# A helical minibinder for a ZAD domain-containing protein from Leptidea sinapis

Target sequence: MNEGLNHKCRACLALDKEMISFDEKVILIFNDLTNLEVKSNDGLPQHVCKSCWDIIELFIQFRERCMSVNWSLRNNLKNLENIFLASGVNSKN

Starting binder, 63 residues: QSRLEQRMLIRAIQNEFEKKVEREGSEEARREFEELSERLVRAFDDGDDEEFERIFDEAYRRI

The predicted pose of the binder on its target:
Amino acid sequence: MNEGLNHKCRACLALDKEMISFDEKVILIFNDLTNLEVKSNDGLPQHVCKSCWDIIELFIQFRERCMSVNWSLRNNLKNLENIFLASGVNSKN
Amino acid sequence: QSRLEQRMLIRAIQNEFEKKVEREGSEEARREFEELSERLVRAFDDGDDEEFERIFDEAYRRI
């Protein structure tokens, strides 16, 4: 347990801010976003400030939107290619 | 625990399941994680927070 080092925000090193403490769930969400593989026993800060946590939530929502749009765009491109192939126009060329 | 937090946790645990299946290549692991994922989503949809927590704890122990 690394209690003596837990005074700073894990994301921005700020002090004296409202903090969201790392528990299993917060760590899982943080790692999903950052791929940093934070662990509760790694000797580094175990909380993030509220403002950084708000940014994390915004990024997760934004990432989800980007992924959904990307899937839709690629699916539409695939459908257009299939329509051209099935129409016979490209078969003649 | 808010509904937003639960949704974020579902996504996070599902991503960890995918990583573990890729590393191990086991079809048994894939089926097990798909079942846990379905149960977790069902508990979320039902608003059953106690069941959500129980399933989440089981899933977390396995990642």

The site on this ZAD domain-containing protein was mostly helical, with nonpolar Leu28, Ile29 and Ile60 among the charged Glu24, Lys25, Asp32, Arg63 and Glu64. The starting binder covered it with its first and third helices. All structures and binding outcomes described here were computed, not measured. Each candidate was made from the best design so far, called the baseline, and compared with it. All changes refer to the binder.

1. L4M/Y60F likely left complex formation unaffected. In the binder's N-terminal loop, Leu4 had only grazed target Glu57 and Gln61, whereas methionine packed against Gln61. In the third helix, phenylalanine kept Tyr60's contact with target Glu24 but lost Leu28. Both changes were conservative, and the baseline stood.

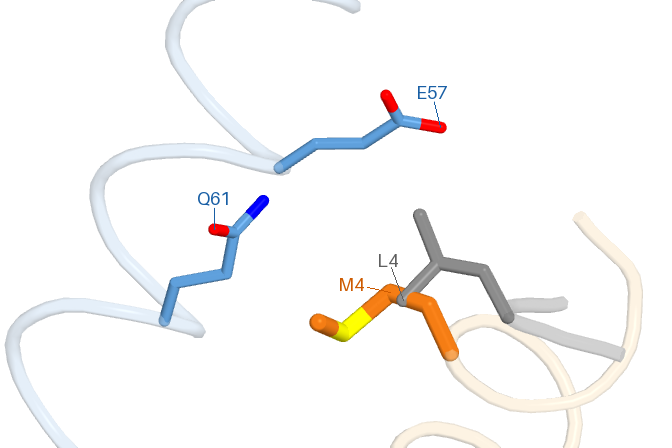
L4M near target Glu57 and Gln61, with the old side chain gray, the new one orange and target residues blue. Throughout, dashed lines are the polar contacts of just the one model drawn; the description keeps to bonds found in a majority of the models.

2. Checked in silico, L9I/A12T/F56Q/Y60F looked like a downgrade. Leu9 and Ala12 in the binder's first helix, with Phe56 and Tyr60 in its third, had together covered target Leu28, Ile29 and their charged neighbors. The candidate could not be placed with confidence and was dropped. Branching near the helix backbone at 9 and 12, or a polar amide at 56, may have spoiled this packing.

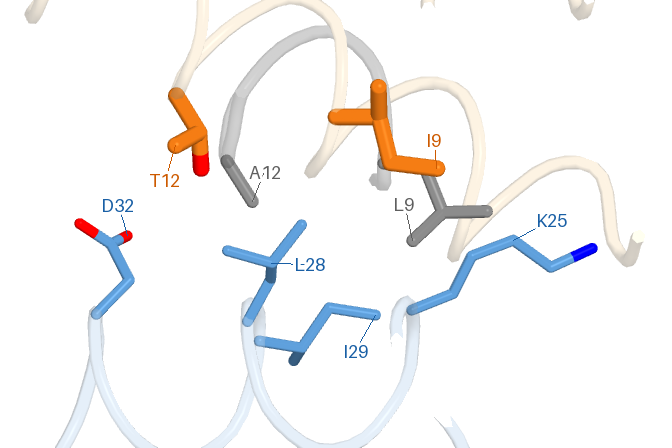
A12T and L9I with target Lys25, Leu28, Ile29 and Asp32.

3. With L4V/I13Q in place, the target was predicted to be engaged worse than by the baseline. Binder Leu4 had been peripheral, but Ile13 had rested on target Leu28, for which glutamine was plausibly too polar a partner. No reliable pose emerged to test that reading, and neither change was kept.

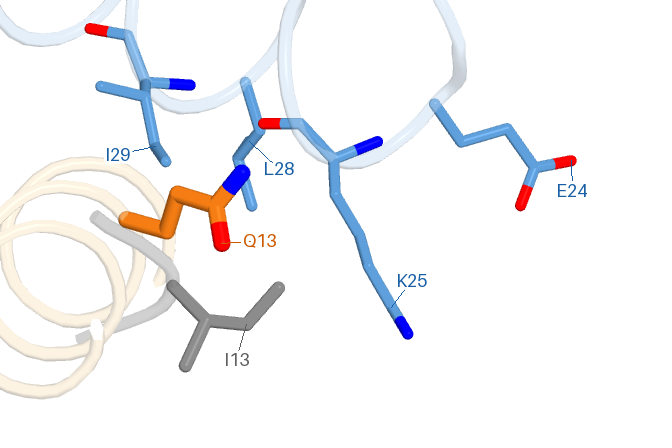
I13Q laid onto the earlier design's pose, with target Glu24, Lys25, Leu28 and Ile29.

4. Q1I/F56P yielded a looser binder in the model. Binder Gln1 had merely brushed target Lys25, while Phe56 had lain against Lys25 and Leu28. Proline removed an aromatic surface and, lacking an amide hydrogen, may have disrupted the third helix. The pose became uncertain, and the baseline was retained.

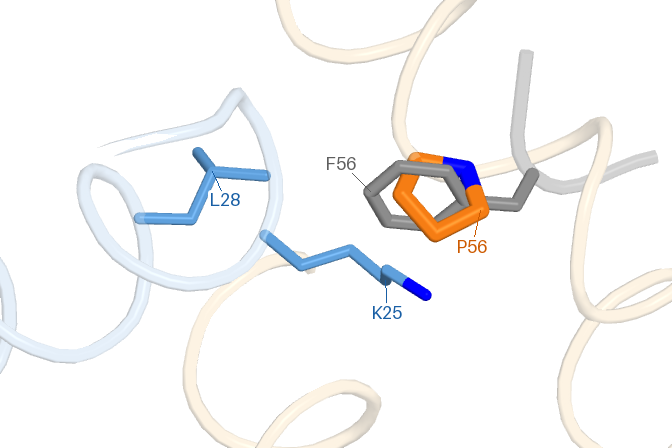
F56P with target Lys25 and Leu28.

5. With L4R/M8I, the binder was expected to bind much as before. Arginine at 4 made only glancing contact with target Gln61. Isoleucine at 8, in the first helix, preserved methionine's packing on target Ile29 and Ile60 without reaching Glu57, which suggested that this last contact was dispensable. The baseline did not change.

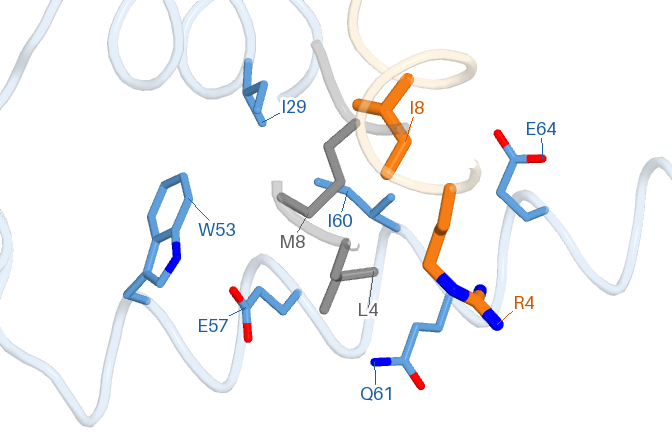
M8I and L4R with target Ile29, Trp53, Glu57, Ile60, Gln61 and Glu64.

6. N15E/E53G likely disfavored complex formation. Binder Asn15 had hydrogen-bonded to target Asp32, and binder Glu53 had formed a salt bridge with target Lys25. The changes put an acid where it could repel Asp32 and deleted the partner of Lys25. Either could explain the lack of a dependable pose, and the candidate was set aside.

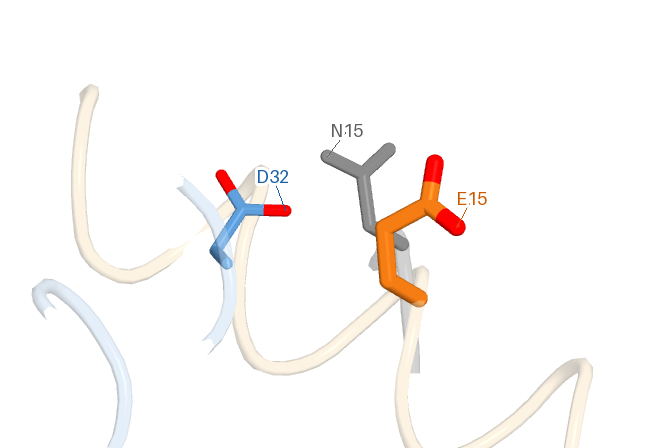
N15E with target Asp32.

7. L9Q/R11Y/A12F/N15Y looked like a downgrade when checked in silico. In the binder's first helix, Leu9 had packed on target Lys25 and Ile29. Arg11, Ala12 and Asn15 had surrounded target Asp32, providing a salt bridge, close packing and a hydrogen bond, respectively. Aromatic rings may have crowded that acid while removing its countercharge. The model gave no trustworthy placement, and the baseline remained.

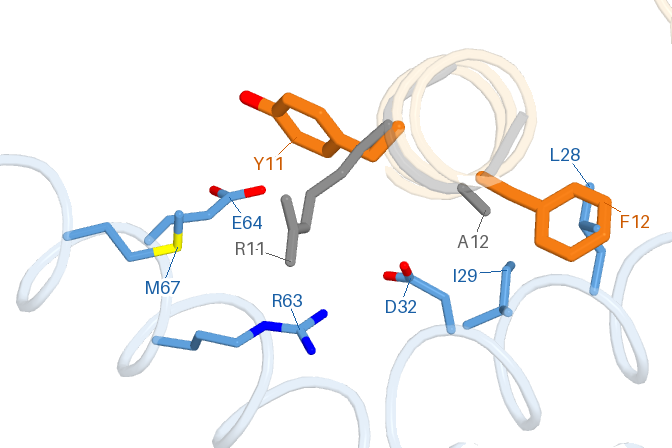
R11Y and A12F laid onto the earlier design's pose, with target Leu28, Ile29, Asp32, Arg63, Glu64 and Met67.

8. With L4I/E5M in place, predicted engagement was better than the baseline's. Binder Glu5 had skimmed target Lys25 and Ile29, whereas methionine packed on Ile29 and Trp53. Ile4 made no persistent contact. The gain plausibly came from the loop covering nonpolar surface, although the changes were not separated. This became the baseline.

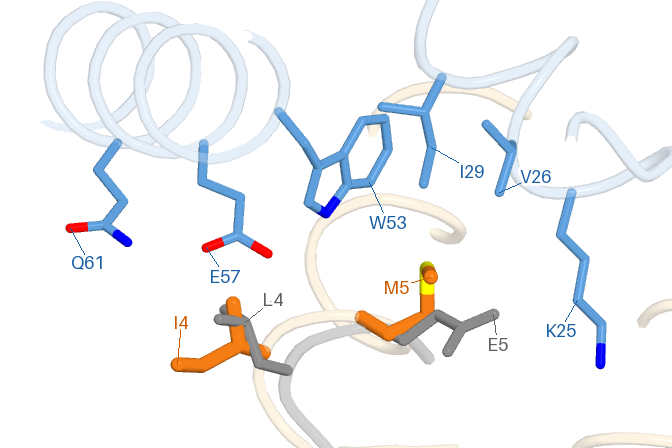
E5M and L4I with target Lys25, Val26, Ile29, Trp53, Glu57 and Gln61.

9. N15R/E16A/F33G/D46E yielded a binder predicted to be tighter. Arginine at 15 replaced asparagine's hydrogen bond to target Asp32 with packing and a salt bridge, though it lay near the like-charged target Arg63. Binder Arg11 escaped its own proximity to Arg63 and took over Arg7's salt bridge with target Glu64. Ala16 gave up a faint touch on target Leu28, and positions 33 and 46, in the second helix, stayed off the interface. Better charge pairing was a reasonable explanation, and all four changes were carried forward.

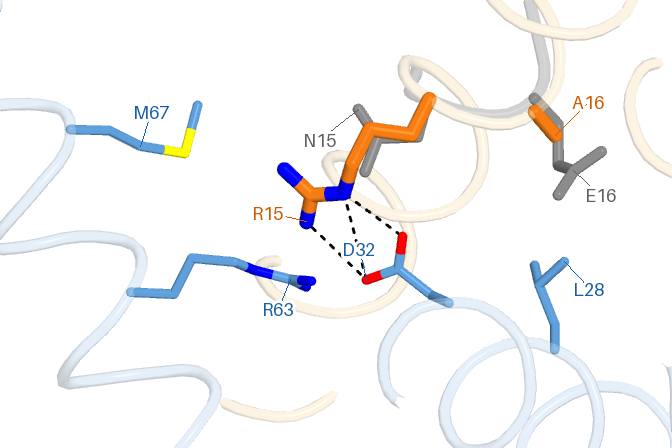
N15R and E16A with target Leu28, Asp32, Arg63 and Met67.

10. With R11L/R15L, the binder was expected to bind far less avidly. Its Arg11 and Arg15 had been paired with target Glu64 and Asp32, and leucine could offer those acids neither charge nor hydrogen bonds. No convincing pose remained, and the candidate was discarded. The result suggested that the arginines mattered as a pair, without dividing the loss between them.

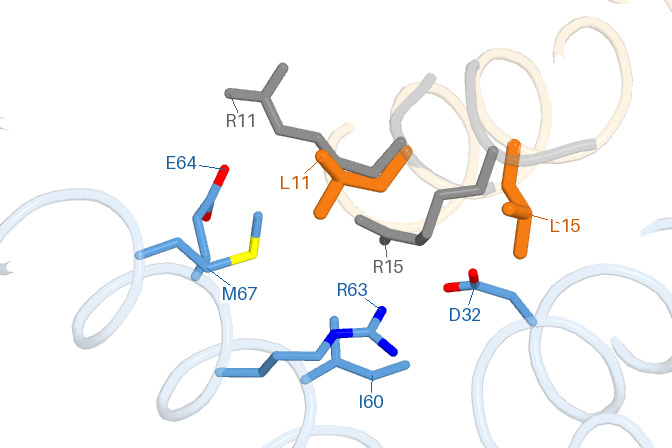
R15L and R11L with target Asp32, Ile60, Arg63, Glu64 and Met67.

11. M8P/I13Y likely favored complex formation. Proline at 8 kept methionine's contact with target Ile60 and exchanged Ile29 and Glu57 for Glu64. Tyr13 only grazed target Leu28, where isoleucine had packed. Elsewhere, binder Ile4 met target Gln61 and Arg11 reached Met67, while Gln1 left Lys25. Proline is more easily accommodated near the start of a helix, as here, but the contacts did not clearly explain the gain. The pair entered the baseline.

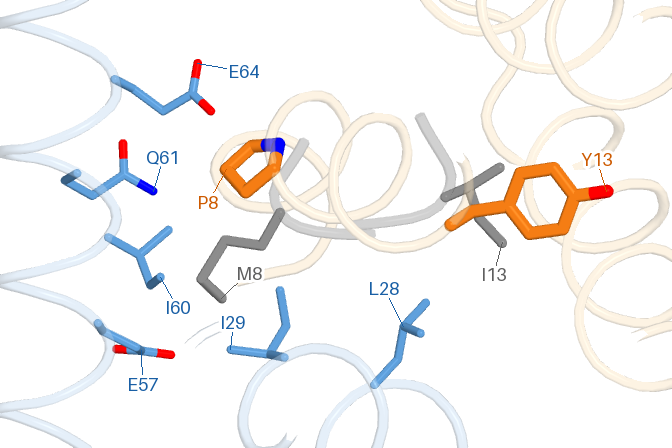
M8P and I13Y with target Leu28, Ile29, Glu57, Ile60, Gln61 and Glu64.

12. Checked in silico, S2Q/M5E looked like an upgrade. Binder Ser2 had made no lasting contact, but glutamine packed on target Ile20 and Trp53. Position 5, glutamate once more, let go of target Ile29, while binder Ile4 moved from Gln61 onto Lys25, Val26 and Ile29. The loop appeared to have rearranged so that positions 2 and 4 covered the nonpolar patch, making methionine unnecessary. Both changes were kept.

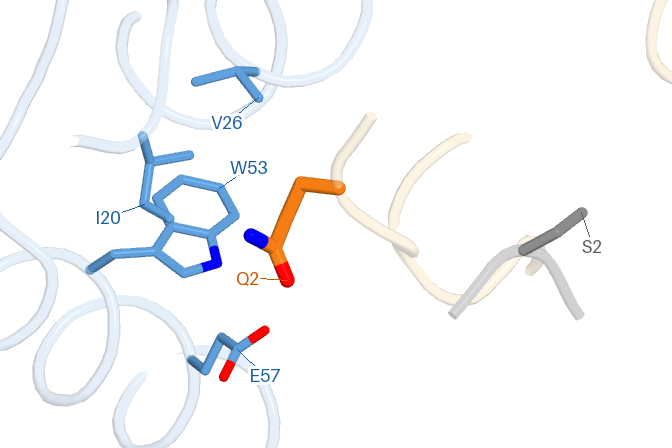
S2Q, with the old binder laid onto the new pose, beside target Ile20, Val26, Trp53 and Glu57.

13. With L9F/A12R in place, the target was predicted to be engaged far worse. Binder Leu9 had fitted against target Lys25 and Ile29, and Ala12 against Leu28 and Asp32. Although arginine might seem a natural partner for Asp32, both replacements added bulk where the helix probably had little room. The pose was unresolved, and the baseline held.

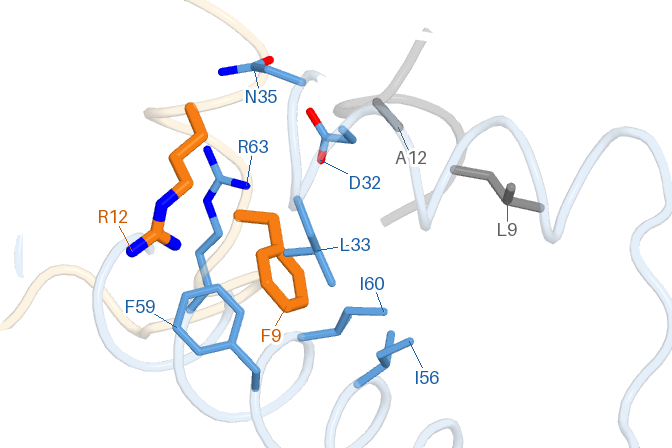
L9F and A12R laid onto the earlier design's pose, with target Asp32, Leu33, Asn35, Ile56, Phe59, Ile60 and Arg63.

14. Q2P/Y13M yielded a tighter binder by prediction. Proline retained glutamine's contacts with target Ile20 and Trp53 and added Val26, while flexible, nonpolar Met13 restored packing on Leu28. Binder Gln1 now lay against target Ser21 and hydrogen-bonded to its backbone, and Arg11 packed on Glu64. Proline may have stiffened the loop in a useful shape. The candidate became the baseline.

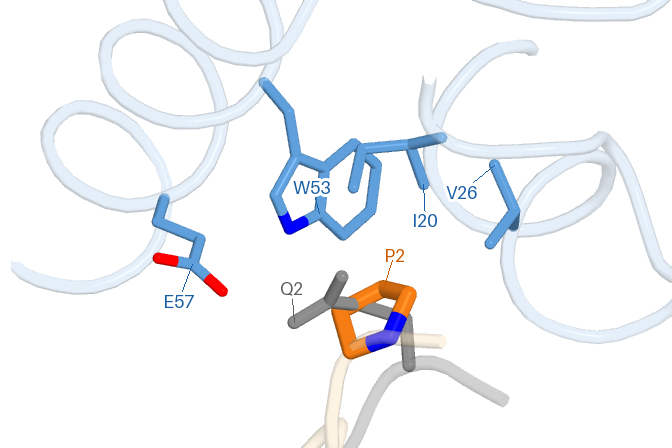
Q2P with target Ile20, Val26, Trp53 and Glu57.

15. With Q1H/R11T, the binder was expected to bind less avidly. Binder Gln1 had hydrogen-bonded to target Asp23 and the Ser21 backbone, whereas histidine scarcely met Ser21, and neighboring Pro2 lost Val26. Threonine at 11 kept target Met67 but gave up the packing and salt bridge with Glu64. Polar anchors were thus lost in separate parts of the site, and neither change was adopted.

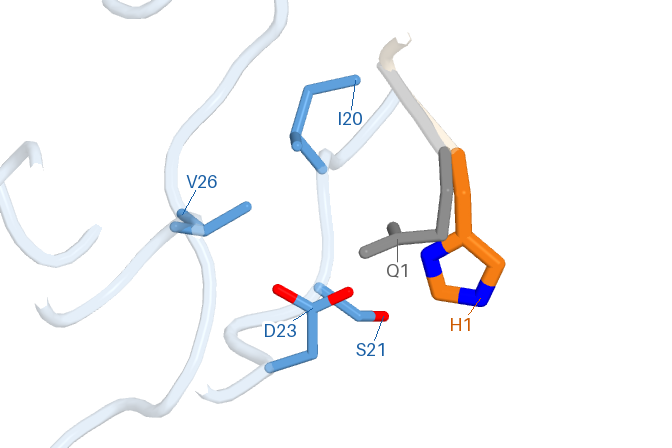
Q1H with target Ile20, Ser21, Asp23 and Val26.

16. L9I/R15Y likely disfavored complex formation. Isoleucine at 9 held target Lys25 but lost Ile29. Tyr15 packed on target Asp32 and Asn35 and hydrogen-bonded to Asn35, but arginine's salt bridge disappeared, as did binder Lys19's bond to Asn35. New packing by binder Arg7, Ala12 and Tyr60 apparently did not compensate, so the baseline stayed.

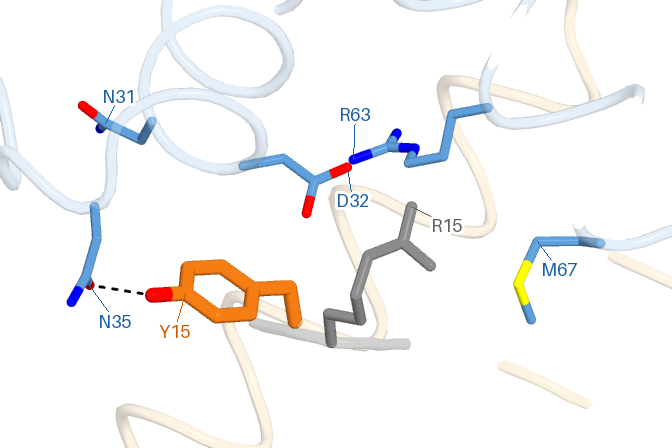
R15Y with target Asn31, Asp32, Asn35, Arg63 and Met67.

17. In silico, I4L/P8M/R11G/R15N looked like a large downgrade. Binder Ile4 had nestled among target Lys25, Val26, Ile29 and Trp53. Leucine lay on Gln61 instead, and binder Gln1 lost Ser21 and Asp23. Met8 and Asn15 resumed their original contacts, while Gly11 barely reached target Asp32. The loop had thus shifted and the salt bridges to Glu64 and Asp32 were gone, either of which could have been costly. The candidate was dropped.

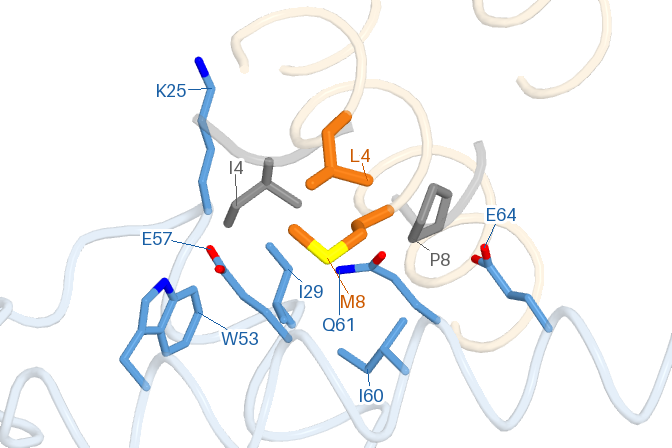
P8M and I4L with target Lys25, Ile29, Trp53, Glu57, Ile60, Gln61 and Glu64.

18. With R7T/R11Y/F56Q/D57M in place, modelled engagement was far worse than the baseline's. Binder position 7 remained marginal, and Tyr11 kept target Met67 but lost Glu64. Gln56 retained only target Lys25, giving up phenylalanine's contacts with Glu24 and Leu28. Met57 replaced a like-charge approach to target Glu24 with packing, and binder Arg15 packed on Arg63, but the lost salt bridge and aromatic cover probably outweighed these. The baseline was unchanged.

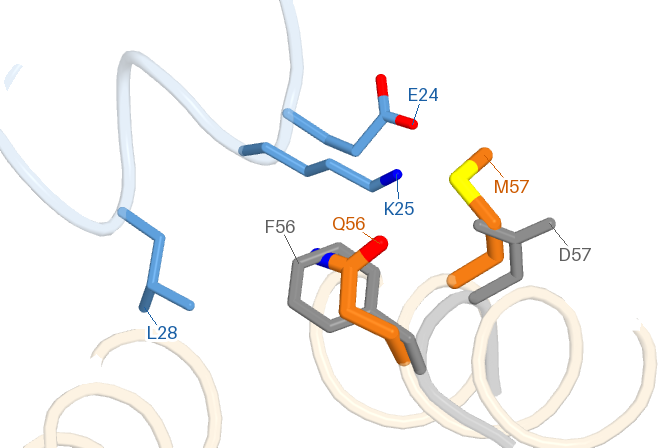
F56Q and D57M with target Glu24, Lys25 and Leu28.

The best design overall was candidate 14, which carried S2P/L4I/M8P/I13M/N15R/E16A/F33G/D46E relative to the start. Its predicted binding was far better than the starting binder's, and its interface was modelled with confidence.

Final binder: QPRIEQRPLIRAMQRAFEKKVEREGSEEARREGEELSERLVRAFDEGDDEEFERIFDEAYRRI

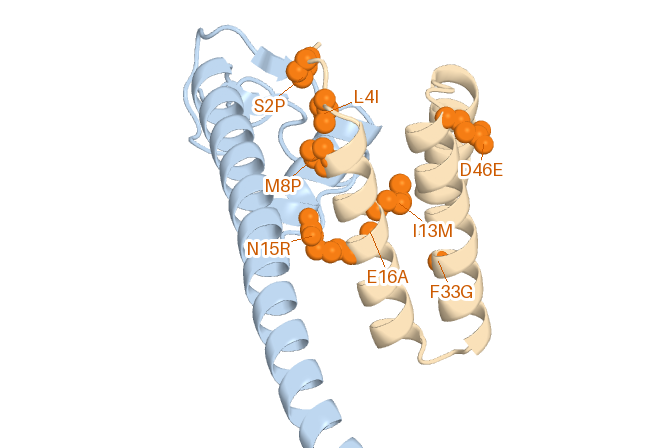
The final complex, with the target pale blue, the binder pale orange and side chains that differ from the start shown as orange spheres.

The predictions favored a binder that engaged three parts of this target, although changes always came in groups and single-residue preferences remain inferences. At the N-terminus, they favored Gln1 for hydrogen bonding to target Ser21 and Asp23, with compact, nonpolar Pro2 and Ile4 covering the patch formed by Ile20, Val26, Ile29 and Trp53. In the center, they favored Pro8 on target Ile60, Leu9 on Lys25 and Ile29, and a small Ala12, a nonpolar Met13 and an aromatic Phe56 around Leu28. At the charged margins, they favored Arg11 for target Glu64 and Arg15 for Asp32, with binder Glu53 retained opposite Lys25 and Lys19 opposite Asn35. The changes to avoid, by the same predictions, were added bulk at 12, replacement of Leu9, glutamine at 13, glutamine or proline at 56, an acid facing Asp32, and loss of the arginine at 11 or 15.